# Designing an antibody Fv against a RelE/ParE family toxin

The starting design was an antibody Fv directed at a type II toxin-antitoxin system RelE/ParE family toxin from Acidobacteriota.

Target: MRDHRVEPTDKALVDAGEAYFWINEQSEGIALRWYEGLLKAFRSLEKNPLRCPLAPESAFFEEEIRQLIYGKYRILFTVEGETVFVLRVRHGAQDYLKLEENDTTEE

Starting design: VH: EVQLVESGGGLVQPGGSLRLSCAASGFTVSNNVLHWVRQAPGKGLEWVAYITPSKGAISYADSVKGRFTISADTSKNTAYLQMNSLRAEDTAVYYCARSPLLTARELLNDYDNAFDYWGQGTLVTVSS VL: DIQMTQSPSSLSASVGDRVTITCRASQSIDYDLAWYQQKPGKAPKLLIYSANRLQSGVPSRFSGSRSGTDFTLTISSLQPEDFATYYCQQLYDLPFTFGQGTKVEIK

Computed backbone of the complex, before any changes:
């Protein structure tokens, strides 16, 4: 059934809260739906977390740091045994957002 | 004790090639990230490339991509920068610098990354 | 690419003066900023990492701070050996760009 336990770190939850606050200044209803979707994205890592590619940051770390894309955000995590540690929730780069919005190429 | 020594700079014509070396002592290149940073005469610093030997990871600045190749020989504890198709704008002092290979815990702490040791540099002049 | 705008480009000061140099990032870079000192004909030397942490062996008259995307290097009481050029660098995303430099000269 499930392969892994998913454990968000305190820092990842702070990141998520800061993103929620930023989105909520735009629209309160959008922020709540976004946060609920983020939690579902975290839970999706219970199964086959190694399906997610290495994050660019992984090049500078001893561990394999993987990323899951959730909208305009990157969920950074590592897998240790049967546990997925969610480390950070980082906003994508501006260039990434421009490419995603202006050029919907599936390359 | 930590030391980086660059070599291989010199005068070369446009279109030519040079290979720079960065010999490390006091640490192993295999447990660290090695960078090349250049500084044109009277100008600021420009990051050029990195290699993380233990991860097999490399990347280049757009200005040198396709012309320069970074590599490392862990048995000699040395990093290299092969520079091909050199242009006048590549004229600079080339520094080798180190940053530590980090742990995931440091990502939680707004990670302690920086170029903590630099070599003294080697001058590359591209001129007719 | 993340642009790092450093100001002023040069300044003149007397021994004992308080000196402040600023660096502004074109986007959020968290605390992923370093400050370097460079004397003529020498390699850069790390002063501050993670925006506000003093490197070992660096005098305590140097300090760093962050306010949003604005970063400040402060020398509380300028000494004769502090006349140099200072650079900031972001280490948030590739390419790891530097500010243009601030030359500190004796008045």
């Amino acid at each position: 059934m499930r392969d892994h336990r998913v454990e968000p770190t305190d820092k990842a939850l702070v990141d998520a809260g800061e993103a929620y606050f930023w989105i909520n200044e735009q629209s309160e209803g959008i922020a709540l739906r976004w946060y609920e979707g983020l939690l579902k994205a975290f839970r999706s890592l219970e199964k086959n977390p190694l399906r997610c590619p290495l994050a660019p940051e992984s090049a500078f770390f001893e561990e394999e740091i993987r990323q899951l894309i959730y909208g305009k955000y990157r969920i950074l995590f590592t897998v240790e045994g049967e546990t997925v540690f969610v480390l950070r929730v980082r906003h994508g780069a501006q260039d990434y957002l421009k490419l995603e919005e202006n050029d919907t190429t599936e390359e | 004790e930590v030391q980086l020594v660059e070599s291989g700079g010199g005068l070369v014509q446009p279109g030519g090639s040079l290979r720079l070396s960065c010999a490390a002592s006091g640490f192993t290149v295999s447990n660290n990230v090695l960078h090349w940073v250049r500084q044109a005469p009277g100008k600021g610093l420009e990051w050029v490339a990195y290699i993380t030997p233990s991860k097999g990871a490399i990347s280049y600045a757009d200005s040198v991509k396709g012309r320069f190749t970074i590599s490392a020989d862990t048995s000699k504890n040395t990093a290299y920068l092969q520079m091909n198709s050199l242009r006048a704008e590549d004229t600079a002092v080339y520094y080798c610098a180190r940053s530590p290979l980090l742990t995931a815990r440091e990502l939680l702490n707004d990670y302690d990354n920086a170029f903590d040791y630099w070599g003294q540099g080697t001058l590359v002049t591209v001129s007719s | 690419d993340i642009q790092m705008t450093q100001s002023p480009s040069s300044l003149s000061a007397s021994v004992g003066d308080r000196v402040t140099i600023t660096c502004r990032a074109s986007q959020s870079i968290d605390y992923d900023l370093a400050w370097y000192q460079q004397k003529p004909g020498k390699a850069p030397k790390l002063l501050i990492y993670s925006a506000n942490r003093l490197q070992s062996g660096v005098p305590s008259r140097f300090s760093g701070s962050r306010s949003g995307t604005d970063f400040t290097l402060t020398i509380s009481s300028l000494q004769p050996e502090d006349f140099a050029t200072y650079y900031c660098q972001q280490l948030y995303d590739l390419p790891f760009t530097f500010g243009q430099g601030t030359k500190v000269e004796i008045k």

All structures and outcomes were computed rather than measured, with effects on binding judged by scoring the interface of each predicted complex. Binder residues are marked HC (heavy chain) or LC (light chain), unmarked residues are the target's, and numbering is sequential along each chain.

The Fv sat over a helix end and the following loop, S58 to E63. HC V33, HC Y50, HC L101 and LC F96 surrounded F60. The third HC binding loop paired its backbone with F60 and E62, then reached across to L87. Nearby, HC D110 formed salt bridges with K11 and R88, and LC D30 also paired with R88.

1. The first trial combined HC S99M and HC D112S, replacing residues that had no lasting contact with the target. The design ranked better and became the current lead. HC M99 now lay against F60, while HC S112 stayed out of contact. Covering more of that aromatic ring may have helped, but the two mutations were not separated.

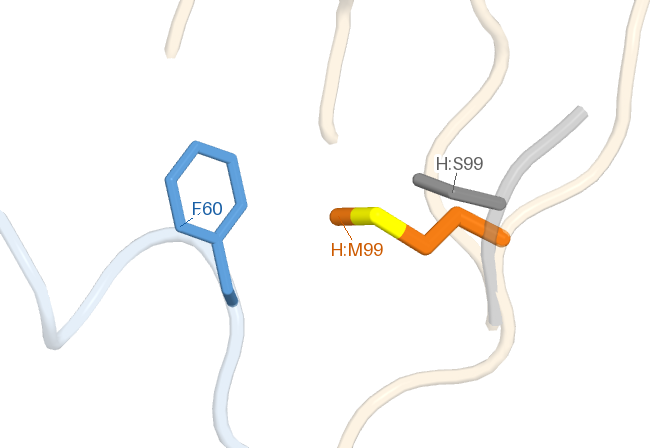
HC S99M beside F60, with the old side chain gray, the new one orange and target residues blue. The close-ups each come from a single predicted structure, whose polar contacts are dashed; a bond that most other predictions lack is treated as absent in the text.

2. HC L108A shortened a leucine that touched T9, K11 and L87. The result was superior by the score, and the mutation was carried forward. Alanine kept only T9, but HC D110 settled against K11 and the HC L107 backbone regained a hydrogen bond to R88 lost in trial 1. The smaller side chain probably let its neighbours seat more closely.

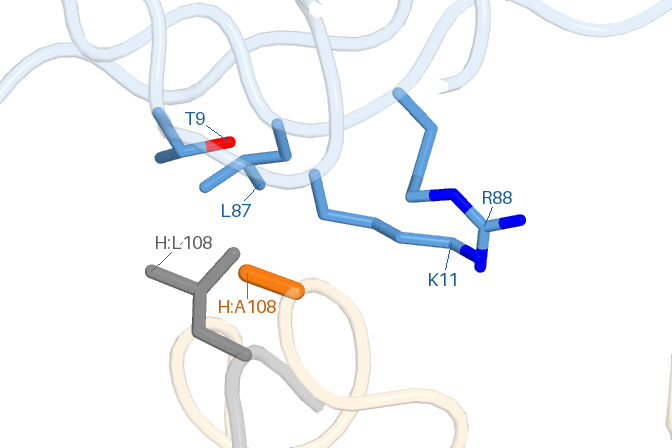
HC L108A with T9, K11, L87 and R88.

3. HC D110E lengthened the acid bridging K11 and R88, while LC D30T replaced the other acid on R88. This pair ranked far worse and was dropped. The binder shifted, both positions lost their salt bridges, and LC D32 parted from R90. Since glutamate keeps the charge, reach may matter at HC 110, though removing the LC charge could also have contributed.

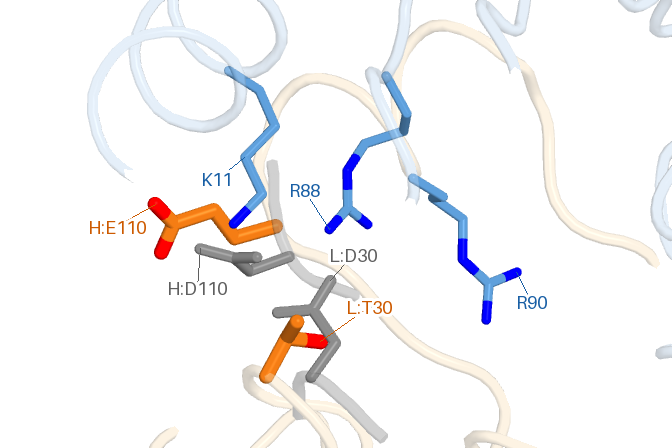
HC D110E and LC D30T with K11, R88 and R90.

4. HC K55I replaced a lysine that hydrogen-bonded to the backbone of S58, F61 and E63. The ranking hardly moved, so the current lead stayed. Isoleucine rested on A59 instead. Nonpolar contact may have compensated for hydrogen bonds that had to compete with water.

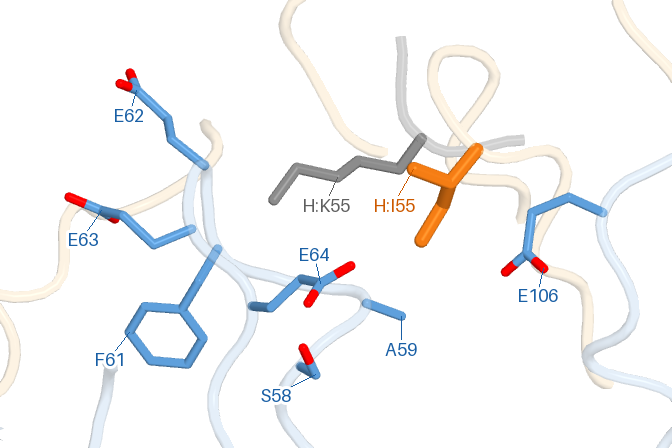
HC K55I near S58, A59, F61 and E63.

5. LC Y92V removed a ring that lay against R90. The variant was about level by the score and was not kept. Valine made no consistent target contact, suggesting that the ring's packing contributed little here.

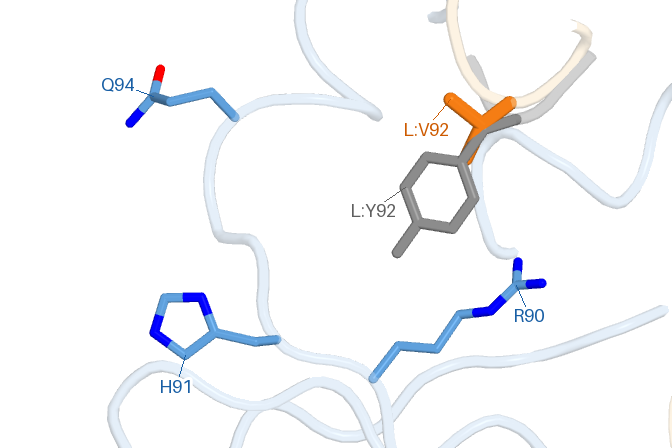
LC Y92V with R90, H91 and Q94.

6. HC L102F altered a residue that touched F61 and paired with the backbone of F60 and E62, while LC D30G removed an acid bridging R88. The design ranked about the same, leaving the current lead in place. Phenylalanine preserved the leucine's contacts, and glycine made none. The LC salt bridge seemed dispensable, although new packing elsewhere, including HC L107 on I65, may have masked its loss. This pointed toward HC D110E as the likelier problem in trial 3.

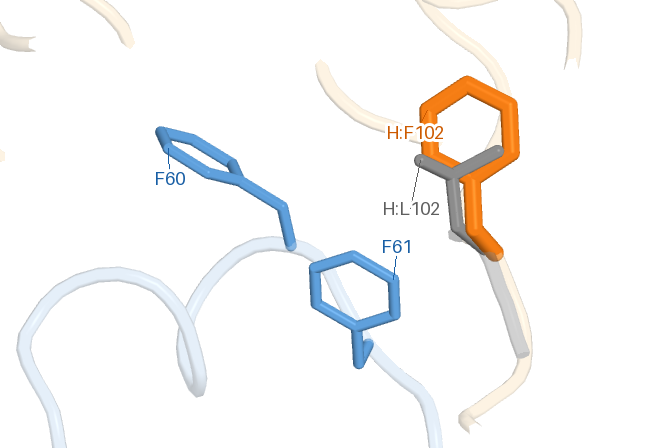
HC L102F beside F60 and F61.

7. HC M99S and HC A108L restored starting residues at positions touching F60 and T9, respectively, and LC Y92F removed the hydroxyl from the ring on R90. By the score little changed, and none was adopted. Serine lost F60, leucine recovered K11 and L87, and phenylalanine stayed on R90. The contacts did not explain why reversing two earlier mutations cost so little, so neither appeared essential.

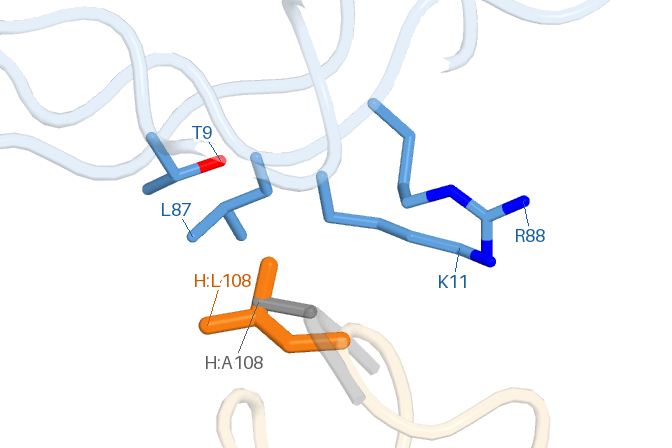
HC A108L with T9, K11, L87 and R88.

8. LC L94F enlarged a residue that only grazed F60. It proved inferior by the score and was discarded. The new ring did pack against F60, so lost contact was not the explanation. An already well-surrounded F60 may have left too little room for another aromatic group to fit comfortably.

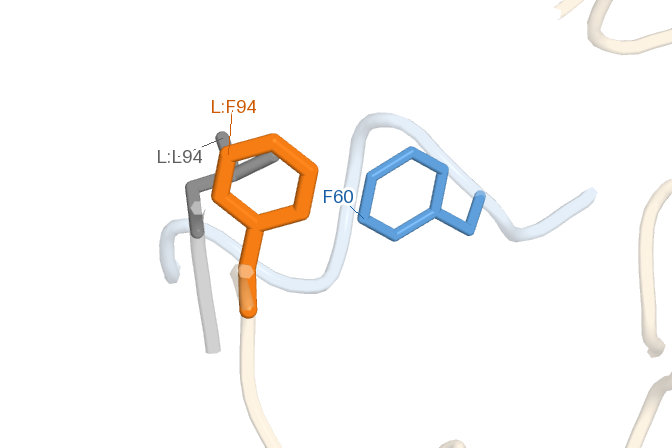
LC L94F beside F60.

9. This trial joined HC L102S, HC L107M and LC D32G. Both leucines touched F61, HC L107 also met L87 and R88, and the aspartate paired with R90. The variant ranked alongside the current lead without replacing it. Serine retained the backbone pairing and F61 contact, methionine additionally reached E57, I65 and L76, and glycine lost R90. Wider packing may have offset the missing salt bridge, and HC 102 apparently did not require a large side chain.

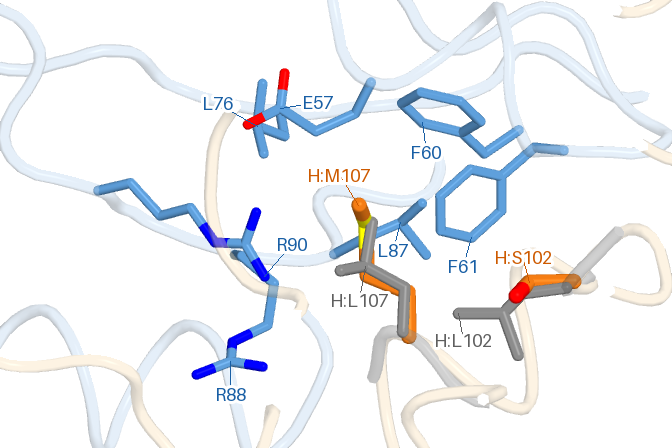
HC L107M and HC L102S with E57, F60, F61, L76, L87 and R88.

10. HC T52V removed a hydroxyl bonded to the A59 backbone, and HC L102I reshaped the side chain on F61. Together they ranked worse and were set aside. Valine touched F60, isoleucine kept the leucine's contacts, and HC K55 lost its bond to E63. The missing hydroxyl was one plausible cause, and branching close to the paired backbone at HC 102 was another.

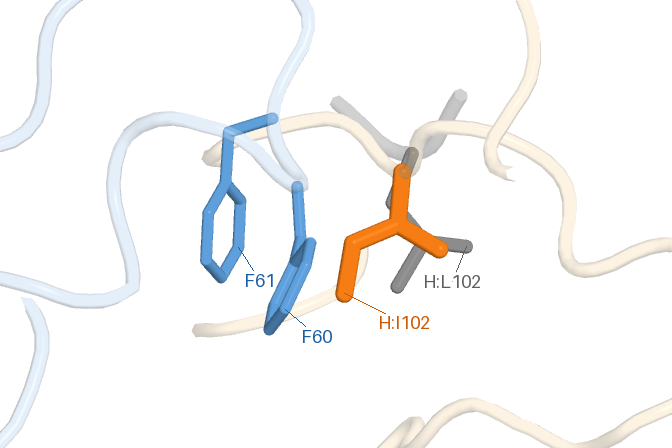
HC L102I beside F60 and F61.

11. HC L102V and LC Y92F changed residues lying on F61 and R90, respectively. The score placed this design below the current lead, which stood. Both residues kept their contacts, but the HC L107 backbone lost its bond to R88. Valine and isoleucine both branch at the beta carbon, unlike the tolerated phenylalanine and serine, so such branching may have strained the loop. No HC 102 mutation was tested alone, however.

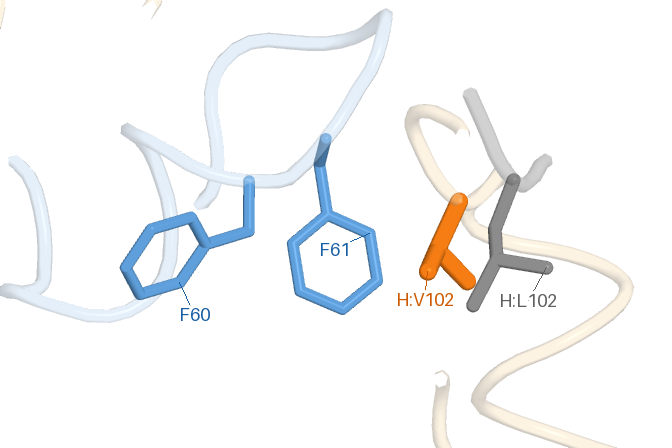
HC L102V beside F60 and F61.

12. HC Y111I replaced a tyrosine with no persistent target contact, and LC D30E extended the acid paired with R88. The combination ranked better and became the current lead. HC I111 remained off the target, whereas LC E30 bridged both R88 and R90. Glutamate's extra reach likely suited the two arginines, though an indirect effect of HC Y111I remained possible.

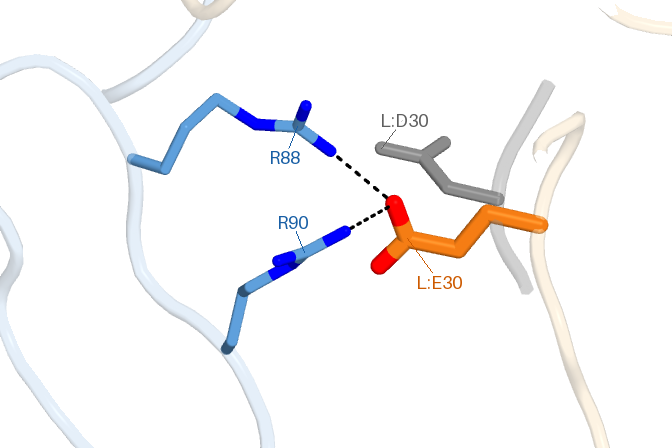
LC D30E with R88 and R90.

13. HC L101F, HC T103I and LC D93V came together. The leucine had touched F60, F61 and E62, the threonine E62, and the aspartate Q94. The trio was inferior by the score and went no further. The HC positions kept their partners, but LC V93 lost Q94 and the binder moved. Extra nonpolar bulk beside the acidic E62 may have disturbed the fit.

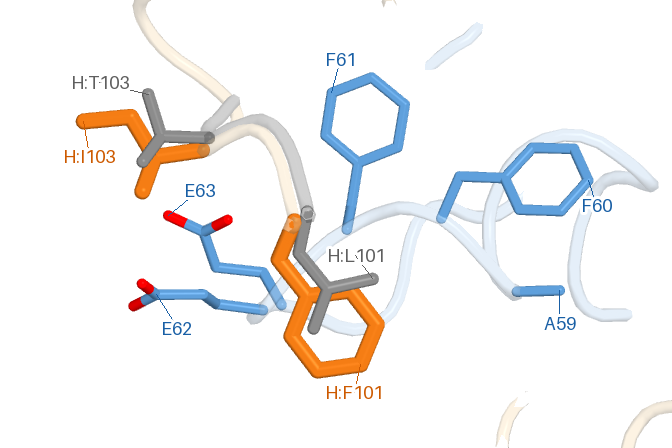
HC L101F and HC T103I along A59 to E63.

14. HC V33P changed a residue on F60, and HC L107Y replaced the leucine among F61, L87 and R88. The design ranked worse, so neither was retained. Proline still met F60 and tyrosine added L76, but HC 107 lost its backbone bond to R88. HC D110 also released R88, and LC E30 and LC D32 released R90. The rigid ring may have displaced the arginines in a way that flexible methionine had not.

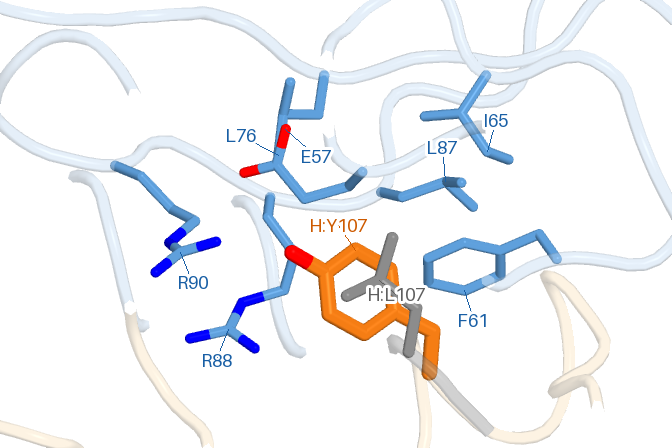
HC L107Y with F61, L76, L87, R88 and R90.

15. HC A104L enlarged an alanine nestled against E63 and L87, while LC D93S replaced the aspartate on Q94. The result was far inferior by the score and was rejected. Leucine additionally reached T78 and serine met the target's L99. However, R88 lost its bonds to HC L107 and HC D110, and HC A108 left T9. Bulk at HC 104 plausibly propped the loop away, although both trials that altered LC D93 fared poorly.

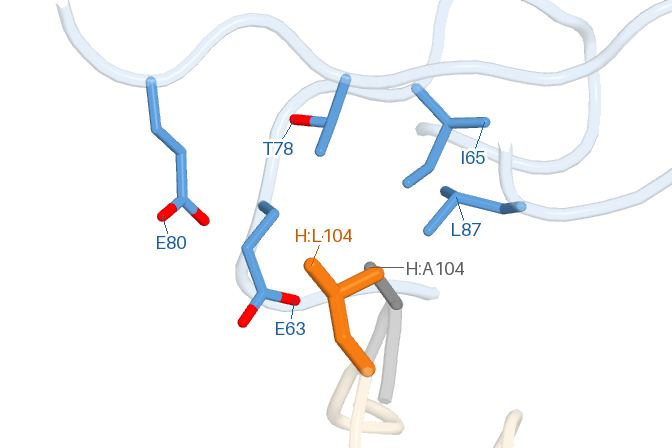
HC A104L with E63, T78 and L87.

16. HC N113G accompanied LC D32A and LC Y92F. The asparagine had no regular target contact, the aspartate bridged R90, and the tyrosine touched R90 and Q94 and made a backbone hydrogen bond to Y96. This design ranked better and became the current lead. The binder shifted, with LC F92 touching only R90 and the other two positions out of contact. These losses did not explain the gain, though glycine may have let the HC loop relax.

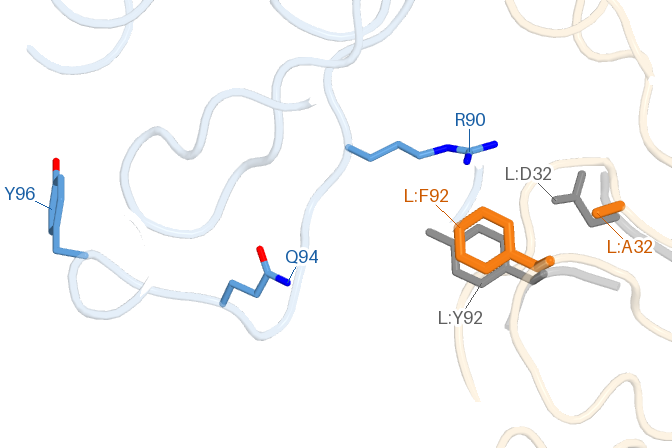
LC Y92F and LC D32A with R90, Q94 and Y96.

The design from trial 16 was the best overall, ranking far better than the start, with a confidently predicted interface. It carried HC S99M, HC L108A, HC Y111I, HC D112S, HC N113G, LC D30E, LC D32A and LC Y92F.

Final design: VH: EVQLVESGGGLVQPGGSLRLSCAASGFTVSNNVLHWVRQAPGKGLEWVAYITPSKGAISYADSVKGRFTISADTSKNTAYLQMNSLRAEDTAVYYCARMPLLTARELANDISGAFDYWGQGTLVTVSS VL: DIQMTQSPSSLSASVGDRVTITCRASQSIEYALAWYQQKPGKAPKLLIYSANRLQSGVPSRFSGSRSGTDFTLTISSLQPEDFATYYCQQLFDLPFTFGQGTKVEIK

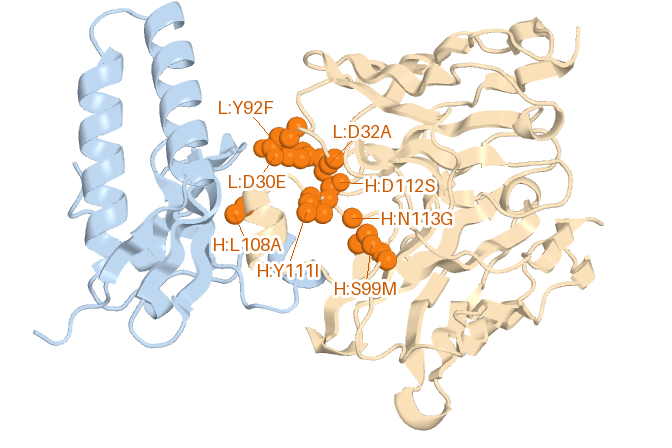
The final complex, with the target pale blue, the binder pale orange and side chains that differ from the start as orange spheres.

The predictions favored a snug nonpolar enclosure for F60, built from HC V33, HC Y50, HC M99, HC L101, LC L94 and LC F96, with the HC T52 hydroxyl holding the adjacent backbone. Along the HC loop, they favored backbone pairing without beta branching at HC 102, small side chains at HC 104 and, less firmly, HC 108, and leucine or methionine at HC 107. The basic patch of K11, R88 and R90 was best matched by aspartate at HC 110 and glutamate at LC 30, while HC 55, LC 32 and LC 92 were more forgiving.

The models argued against a larger ring at LC 94 and, from combined mutations, against added bulk at HC 101, HC 103 or HC 104, tyrosine at HC 107, and replacing LC D93. Above all, they favored preserving the salt bridge from HC D110 to R88, since every design that lost it ranked worse.